# Nanobody substitutions against a bacterial toxin-antitoxin protein

The target was a bacterial protein, the cytotoxic translational repressor of a toxin-antitoxin stability system. The site was a largely helical surface, bordered by a strand and loops.

Target sequence: MPAKVPPFKLQFETIFLESYSRLKPTEQKVIDKAVRRLTTNPRHPSLAIHKAKNAEGKYAEGGNDVFIAYASKSLRVTFEYGPKPGMIAFRNCGYHETCERKI

Starting nanobody sequence: QVQLVETGGGLVQAGGSLRLSCATSGFTFDRYPMGWYRQAPGKERELVASIFSSGGTLYADSVKGRFTISRDNAKNTISLEMNSLKPDDTAVYYCNILGSRRLYGDNWGQGTQVTVSS

Backbone model:
Amino acid sequence: MPAKVPPFKLQFETIFLESYSRLKPTEQKVIDKAVRRLTTNPRHPSLAIHKAKNAEGKYAEGGNDVFIAYASKSLRVTFEYGPKPGMIAFRNCGYHETCERKI
Amino acid sequence: QVQLVETGGGLVQAGGSLRLSCATSGFTFDRYPMGWYRQAPGKERELVASIFSSGGTLYADSVKGRFTISRDNAKNTISLEMNSLKPDDTAVYYCNILGSRRLYGDNWGQGTQVTVSS
Repeated sequence: MPAKVPPFKLQFETIFLESYSRLKPTEQKVIDKAVRRLTTNPRHPSLAIHKAKNAEGKYAEGGNDVFIAYASKSLRVTFEYGPKPGMIAFRNCGYHETCERKI
Repeated sequence: QVQLVETGGGLVQAGGSLRLSCATSGFTFDRYPMGWYRQAPGKERELVASIFSSGGTLYADSVKGRFTISRDNAKNTISLEMNSLKPDDTAVYYCNILGSRRLYGDNWGQGTQVTVSS
């Protein structure tokens, strides 16, 4: 049975947008690329997605799991699946330490 | 006080074209990803086209290849060029910050009606 093919419908949390707006244009470009990859192919190897171990998400659709993706060596995107099937809710973005402190 | 004003809608025959425009104010436009949404009667509002601060774009499968989103950071506007229109494209079209909810409040404009007749 073929897997459901992206693209996912997108939702962005307020914190994500605030963090995004504070990034430099070059950093925003890196985040934009990661978001586009997540919506079309979350299995892309460069994303290196893993589950956050000390965070609980809002949406049962994604098992209440929060995920972390690499946008680059230093930049991250956090997200969860949901609130409905076929949706990704982006939670935060930015440099690794800052982003995960407010996951 | 984010403001979003959509224009350019109208009645067209299937196969026709329209160009929508969105004038924005009240936020630092070039720092945010933007999108065009649409809502047909009885349906949920759906994102059909997105444009990021870097200029990268994403499209819903239903409009890919037919719609083109663009932004003009000098004028604080985004546009949606719609070609090969189908009756299923009939909806009120809205622009907004992608995923905007509480960052600047509930900002939806009046929208602009697009009606595609067969």

Numbering is sequential along each chain and follows no antibody scheme. The target presented hydrophobic and aromatic side chains at Phe12, Leu17, Tyr20 and Val35, and polar ones at Ser21, Gln28, Asp32 and Arg36. The nanobody met this surface with its three CDR loops and part of its framework.

All structures and binding changes here are computational predictions, not experimental observations. Each mutant was made from the template, meaning the best nanobody so far, and compared with it.

(1) Y59F and L98I changed the nanobody's Tyr59, a CDR2 residue with no lasting target contact, and Leu98, which lay in CDR3 against target Phe12. The mutant scored above the starting design and became the template. Ile98 still met target Phe12, now joined by nanobody Pro33, while Phe59 remained unengaged. Nanobody Arg31 lost its backbone hydrogen bond to target Gln28, and nanobody Ile97 its contact with target Leu17. Isoleucine's branching may have suited the aromatic ring, although neither substitution was tested alone.

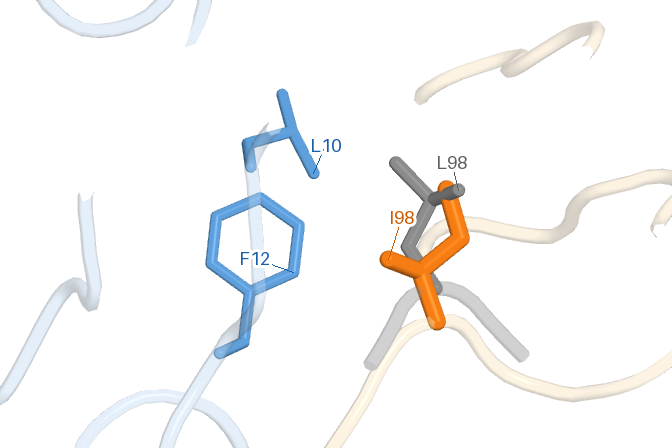
L98I beside target Leu10 and Phe12, with the old side chain gray, the new one orange and target residues blue. Only one of the repeated predictions is pictured each time, with dashes for its possible hydrogen bonds; the text counts only contacts that most of the models share.

(2) Y32F and F52Y removed one aromatic hydroxyl and added another. Tyr32 in CDR1 had rested on target Leu17 and Ser21, and Phe52 in CDR2 on target Phe12, Asp32, Val35 and Arg36. The pair was predicted to impair binding severely. No reliable bound structure emerged, but a hydroxyl at position 52 could have been hard to fit among those neighbours.

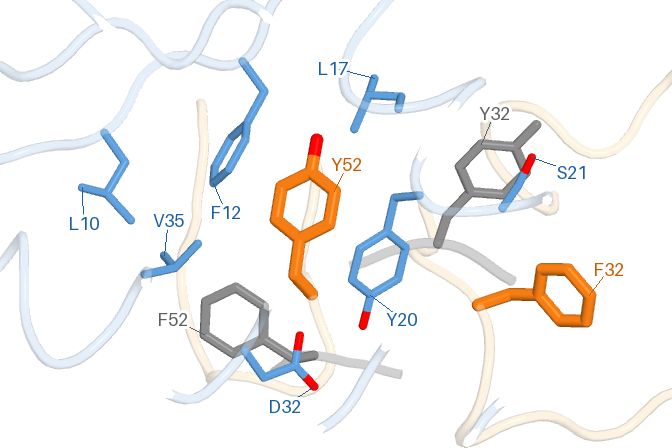
F52Y and Y32F with target Phe12, Leu17, Ser21, Asp32 and Val35.

(3) Y32H put histidine where tyrosine had met target Leu17 and Ser21, and F52S removed the ring lying against target Phe12, Asp32, Val35 and Arg36. This was a much poorer predicted binder, and its placement was uncertain. The smaller, more polar side chains probably left hydrophobic surface uncovered.

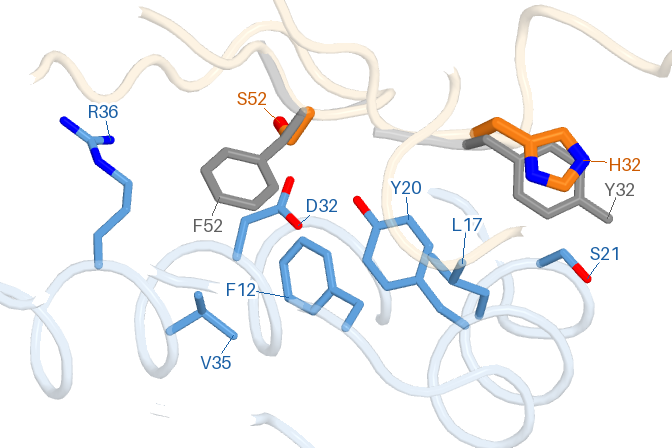
F52S and Y32H, overlaid on the template's pose, with target Phe12, Leu17, Ser21 and Val35.

(4) R31V replaced the CDR1 arginine that touched target Ser21 and hydrogen-bonded to the target backbone at Ser21 and Leu23. I98L restored leucine beside target Phe12. The mutant scored far below the template and had no well-defined binding mode. Valine cannot make arginine's side-chain bonds, and Leu98 had been compatible with the starting interface, so R31V seemed the likelier cause.

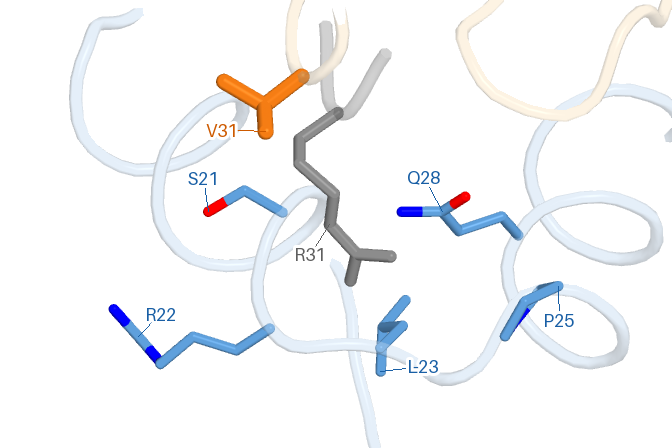
R31V near target Ser21, Leu23 and Gln28.

(5) F52L exchanged the ring contacting target Phe12, Asp32, Val35 and Arg36 for leucine, while G56K replaced a glycine that only grazed target Arg36. Together they were predicted to be very damaging, and the complex could not be modelled with confidence. Leucine may have filled the ring's space poorly, or lysine may have been repelled by the target arginine.

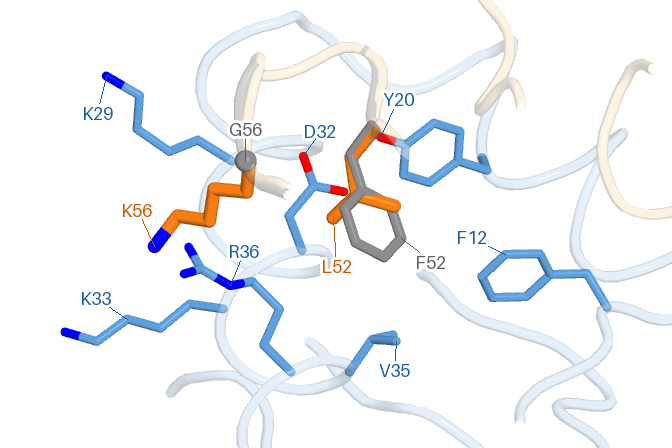
F52L and G56K, overlaid on the template's pose, with target Phe12, Asp32, Lys33 and Arg36.

(6) R31Y and Y32F altered adjacent CDR1 residues, the arginine bonded to the backbone of target Ser21 and Leu23 and the tyrosine against target Leu17 and Ser21. The result scored well below the template, with its orientation unresolved. A rigid tyrosine probably could not reproduce arginine's bonding, though Y32F, shared with mutant 2, may also have contributed.

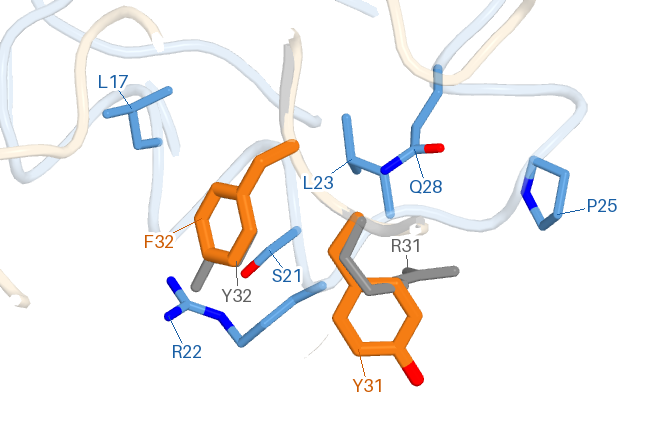
R31Y and Y32F with target Leu17, Ser21, Leu23 and Gln28.

(7) S53T added a methyl group to Ser53, which sat against target Tyr20 and hydrogen-bonded to it through the nanobody backbone. L103G removed a CDR3 side chain from target Thr14 and Leu17. These changes were predicted to impair binding greatly, and left no dependable structure. Crowding at the tyrosine, lost hydrophobic contact and a floppier CDR3 were all plausible reasons.

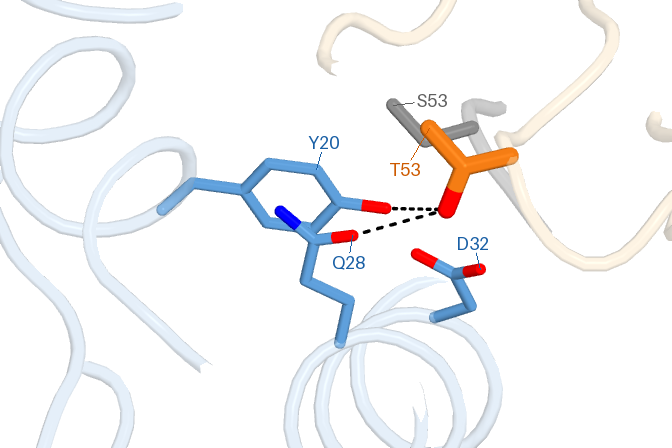
S53T beside target Tyr20, Gln28 and Asp32.

(8) Y32T and F52T put threonine in place of the rings that touched target Leu17 and Ser21 and target Phe12, Asp32, Val35 and Arg36, respectively. The mutant was a far poorer predicted binder and could not be placed reliably. As in mutant 3, smaller polar residues presumably could not supply the same broad packing surfaces.

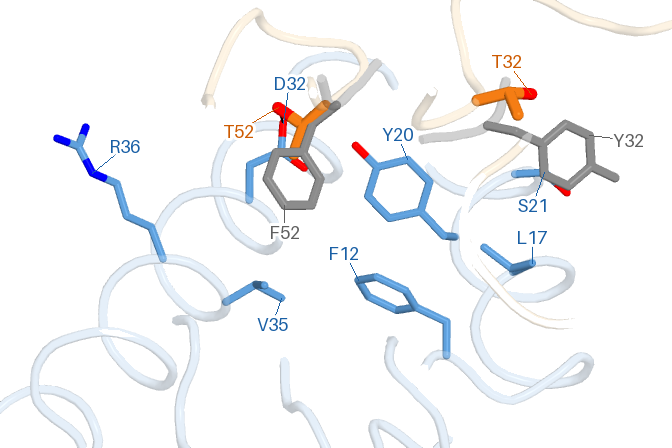
F52T and Y32T with target Phe12, Leu17, Ser21, Val35 and Arg36.

(9) S54Y and T57R enlarged two CDR2 residues. Ser54 had touched target Lys29 and hydrogen-bonded to target Asp32 through both backbone and side chain, whereas Thr57 had just brushed target Arg36. The combination scored far below the template, and its contacts were uncertain. Tyrosine probably could not reproduce serine's compact hold on the carboxylate, and the new arginine may have added charge repulsion.

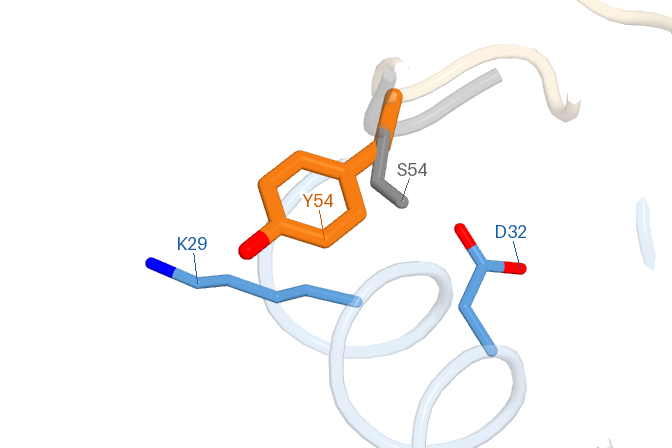
S54Y beside target Lys29 and Asp32.

(10) R31A truncated the arginine that reached the backbone of target Ser21 and Leu23, and L103T replaced the leucine resting on target Thr14 and Leu17. The pair was predicted to be highly damaging. With no trustworthy complex to inspect, I could only suspect lost hydrogen bonds in CDR1, thinner hydrophobic cover from CDR3, or both.

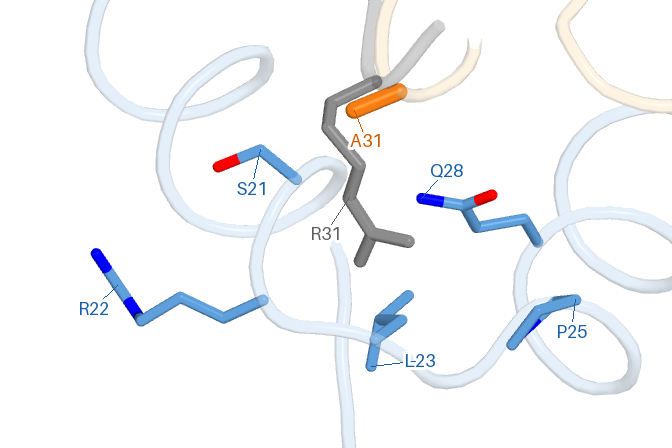
R31A near target Ser21, Arg22, Leu23 and Gln28.

(11) F52Y added a hydroxyl to the ring against target Phe12, Asp32, Val35 and Arg36, while L58I reshaped the CDR2 leucine touching target Arg36 and Thr39. The mutant was a much poorer predicted binder, with no settled position on the target. Taken with mutant 2, this cast suspicion on Tyr52, although it had a companion substitution each time.

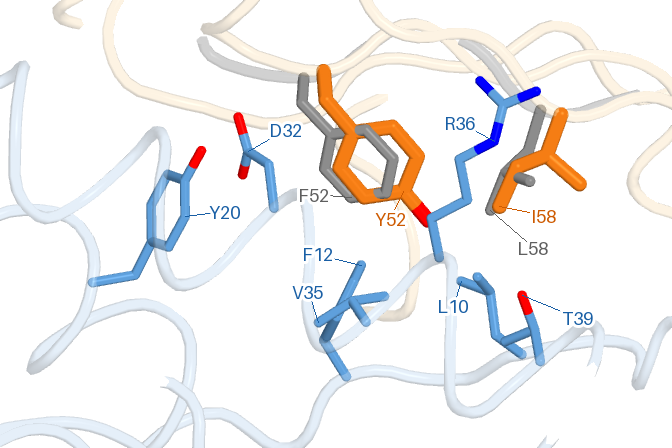
F52Y and L58I with target Phe12, Val35, Arg36 and Thr39.

(12) R31V removed the guanidinium group bonded to the backbone of target Ser21 and Leu23, and S53N enlarged the serine beside target Tyr20. The substitutions were predicted to impair binding sharply, and the bound geometry was left in doubt. Loss of the arginine could have explained this, as could crowding by asparagine.

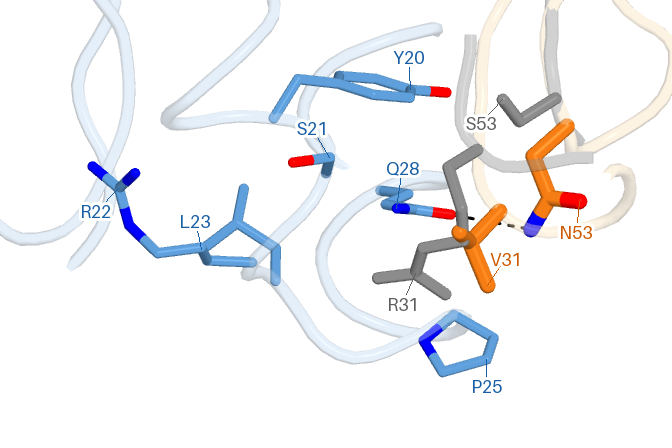
R31V and S53N with target Tyr20, Ser21, Leu23 and Gln28.

(13) T28S trimmed a CDR1 threonine with no persistent target contact, and S53A took the hydroxyl off the serine against target Tyr20. The pair was predicted to improve binding greatly, and this mutant became the template. Ala53 kept both the packing and the backbone hydrogen bond to target Tyr20, while Ser28 stayed unengaged. Nanobody Arg31 gained backbone and side-chain hydrogen bonds to target Gln28. A small nonpolar residue may have seated better against the tyrosine, consistent with the results for the bulkier threonine and asparagine, but T28S could also have helped by adjusting CDR1.

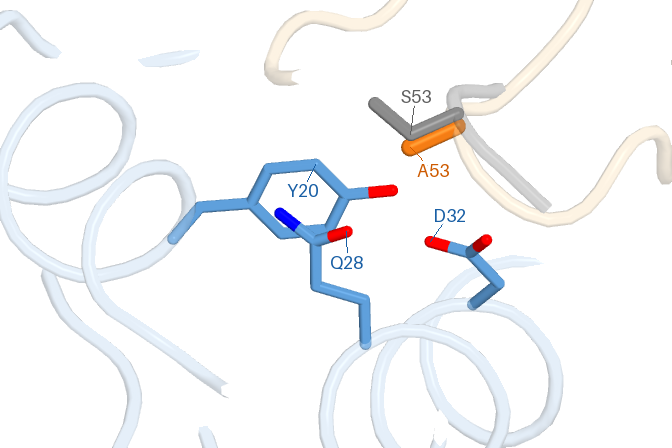
S53A beside target Tyr20, Gln28 and Asp32.

(14) Y32S removed the ring lying on target Leu17 and Ser21, and S54R replaced the serine that contacted target Lys29 and hydrogen-bonded to target Asp32. The mutant scored far below the new template and yielded no convincing complex. Arginine can pair with aspartate, but here it may have been too long and too near the target lysine. Losing the ring could have mattered as much.

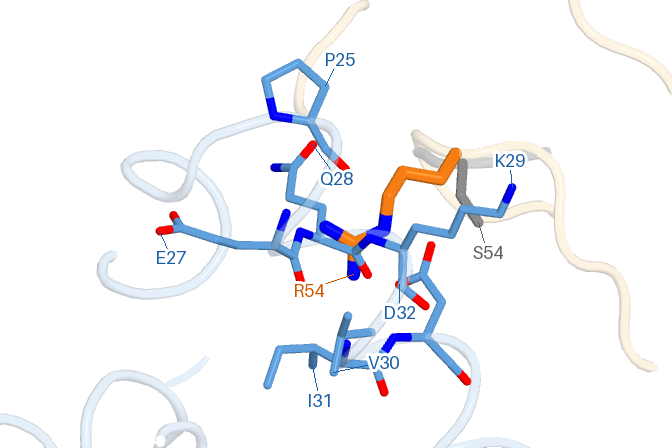
S54R, overlaid on the template's pose, with target Gln28, Lys29 and Asp32.

(15) R31K substituted lysine for the arginine bonded to target Ser21, Leu23 and Gln28, while G56F added a ring where glycine had skimmed target Arg36. This was predicted to be strongly damaging. Lys31 still touched target Ser21 but made none of the hydrogen bonds. Phe56 reached target Asp32 and Lys33, and nanobody Phe52 lost contact with target Arg36. Positive charge alone seemed insufficient at position 31, though the new ring may also have disturbed CDR2.

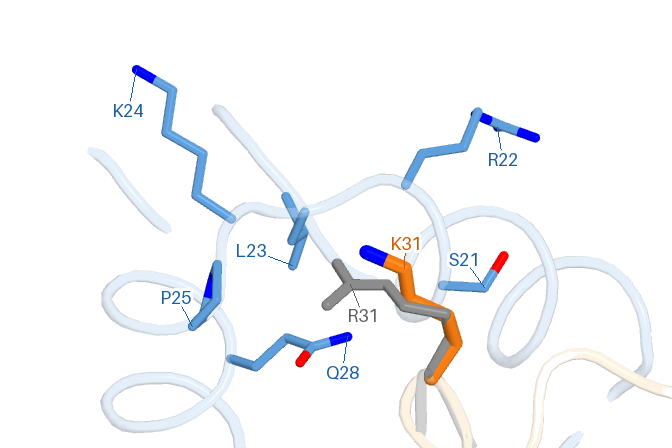
R31K near target Ser21, Leu23, Pro25 and Gln28.

(16) L58F and L103I exchanged two leucines for other hydrophobic residues. Leu58 had leaned on target Arg36, and Leu103 on target Thr14 and Leu17. The result was a far poorer predicted binder whose interface could not be defined. Since both positions stayed nonpolar, shape probably mattered at one or both.

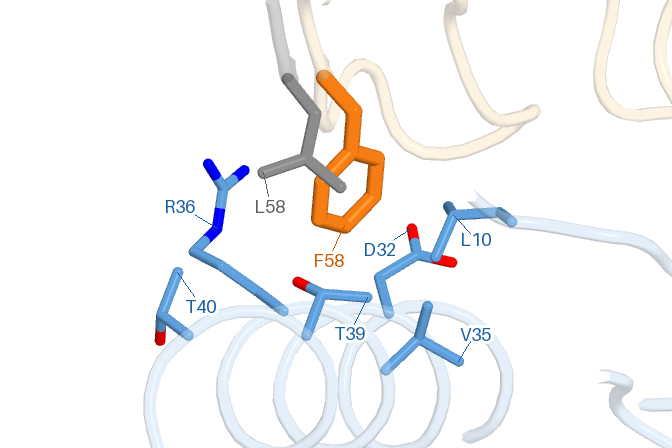
L58F with target Val35, Arg36, Thr39 and Thr40.

(17) I98N placed an amide where isoleucine had met target Phe12. S100G changed a CDR3 serine that touched target Glu13, hydrogen-bonded to target Thr14 and paired backbone to backbone with target Phe12. The mutant scored well below the template. Asn98 remained against target Phe12, but Gly100 held no stable contact. Nanobody Arg31 also lost its side-chain bond to target Gln28, and nanobody Ser54 its packing against target Asp32. Glycine may have loosened the loop, while asparagine was probably a poor partner for the ring.

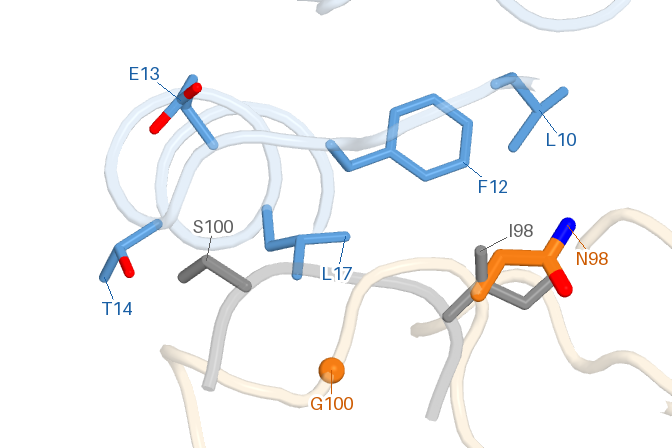
I98N and S100G with target Phe12, Glu13 and Thr14.

(18) I97V and I98V each removed a carbon from a CDR3 isoleucine, the former touching target Leu17 and the latter target Phe12. The mutant scored below the template, though less drastically than mutant 17. Both valines kept those partners, but nanobody Arg31 lost its side-chain bond to target Gln28. The shorter side chains probably packed less snugly, although the local contacts did not explain the change in CDR1.

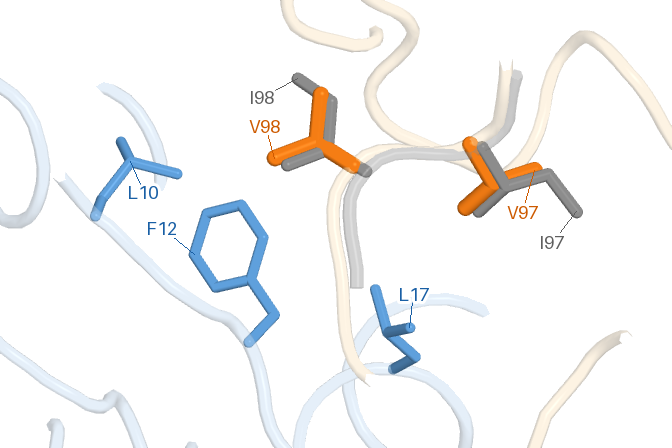
I98V and I97V with target Leu10, Phe12 and Leu17.

The best design overall was mutant 13, which carried T28S, S53A, Y59F and L98I. It was a much better predicted binder than the starting nanobody, and its interface was modelled with confidence.

Final nanobody sequence: QVQLVETGGGLVQAGGSLRLSCATSGFSFDRYPMGWYRQAPGKERELVASIFASGGTLFADSVKGRFTISRDNAKNTISLEMNSLKPDDTAVYYCNIIGSRRLYGDNWGQGTQVTVSS

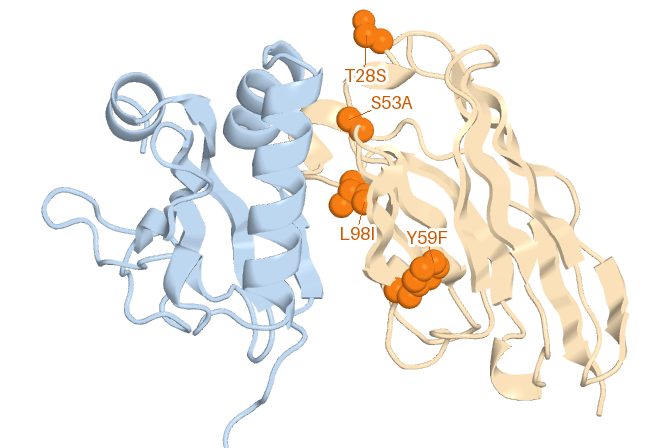
The whole final complex, with the target pale blue, the nanobody pale orange and side chains that differ from the start as orange spheres.

The predictions favored a binder that fitted closely over target Phe12, Leu17 and Tyr20 and made hydrogen bonds around them. Because substitutions came in pairs, the preferences at individual positions remain inferences. For packing, the favored nanobody residues were tyrosine at 32, phenylalanine at 52, a small alanine at 53, isoleucines at 97 and 98, and leucines at 58 and 103. For hydrogen bonding, they were Arg31 for target Ser21, Leu23 and Gln28, Ser54 for target Asp32, and Ser100 for target Phe12 and Thr14. Nanobody Pro33 also covered the hydrophobic patch, and framework Glu44 formed a salt bridge with target Lys84, but neither was varied.

The predictions argued against shrinking the nanobody's aromatic residues, adding bulk at 53, 54 or 56, and putting glycine or polar residues in place of CDR3's hydrophobic contacts. Even conservative changes such as R31K and F52Y appeared only in much poorer predicted binders. What the predictions favored was to retain the rings and hydrogen-bonding groups that engaged the target and make small adjustments beside them.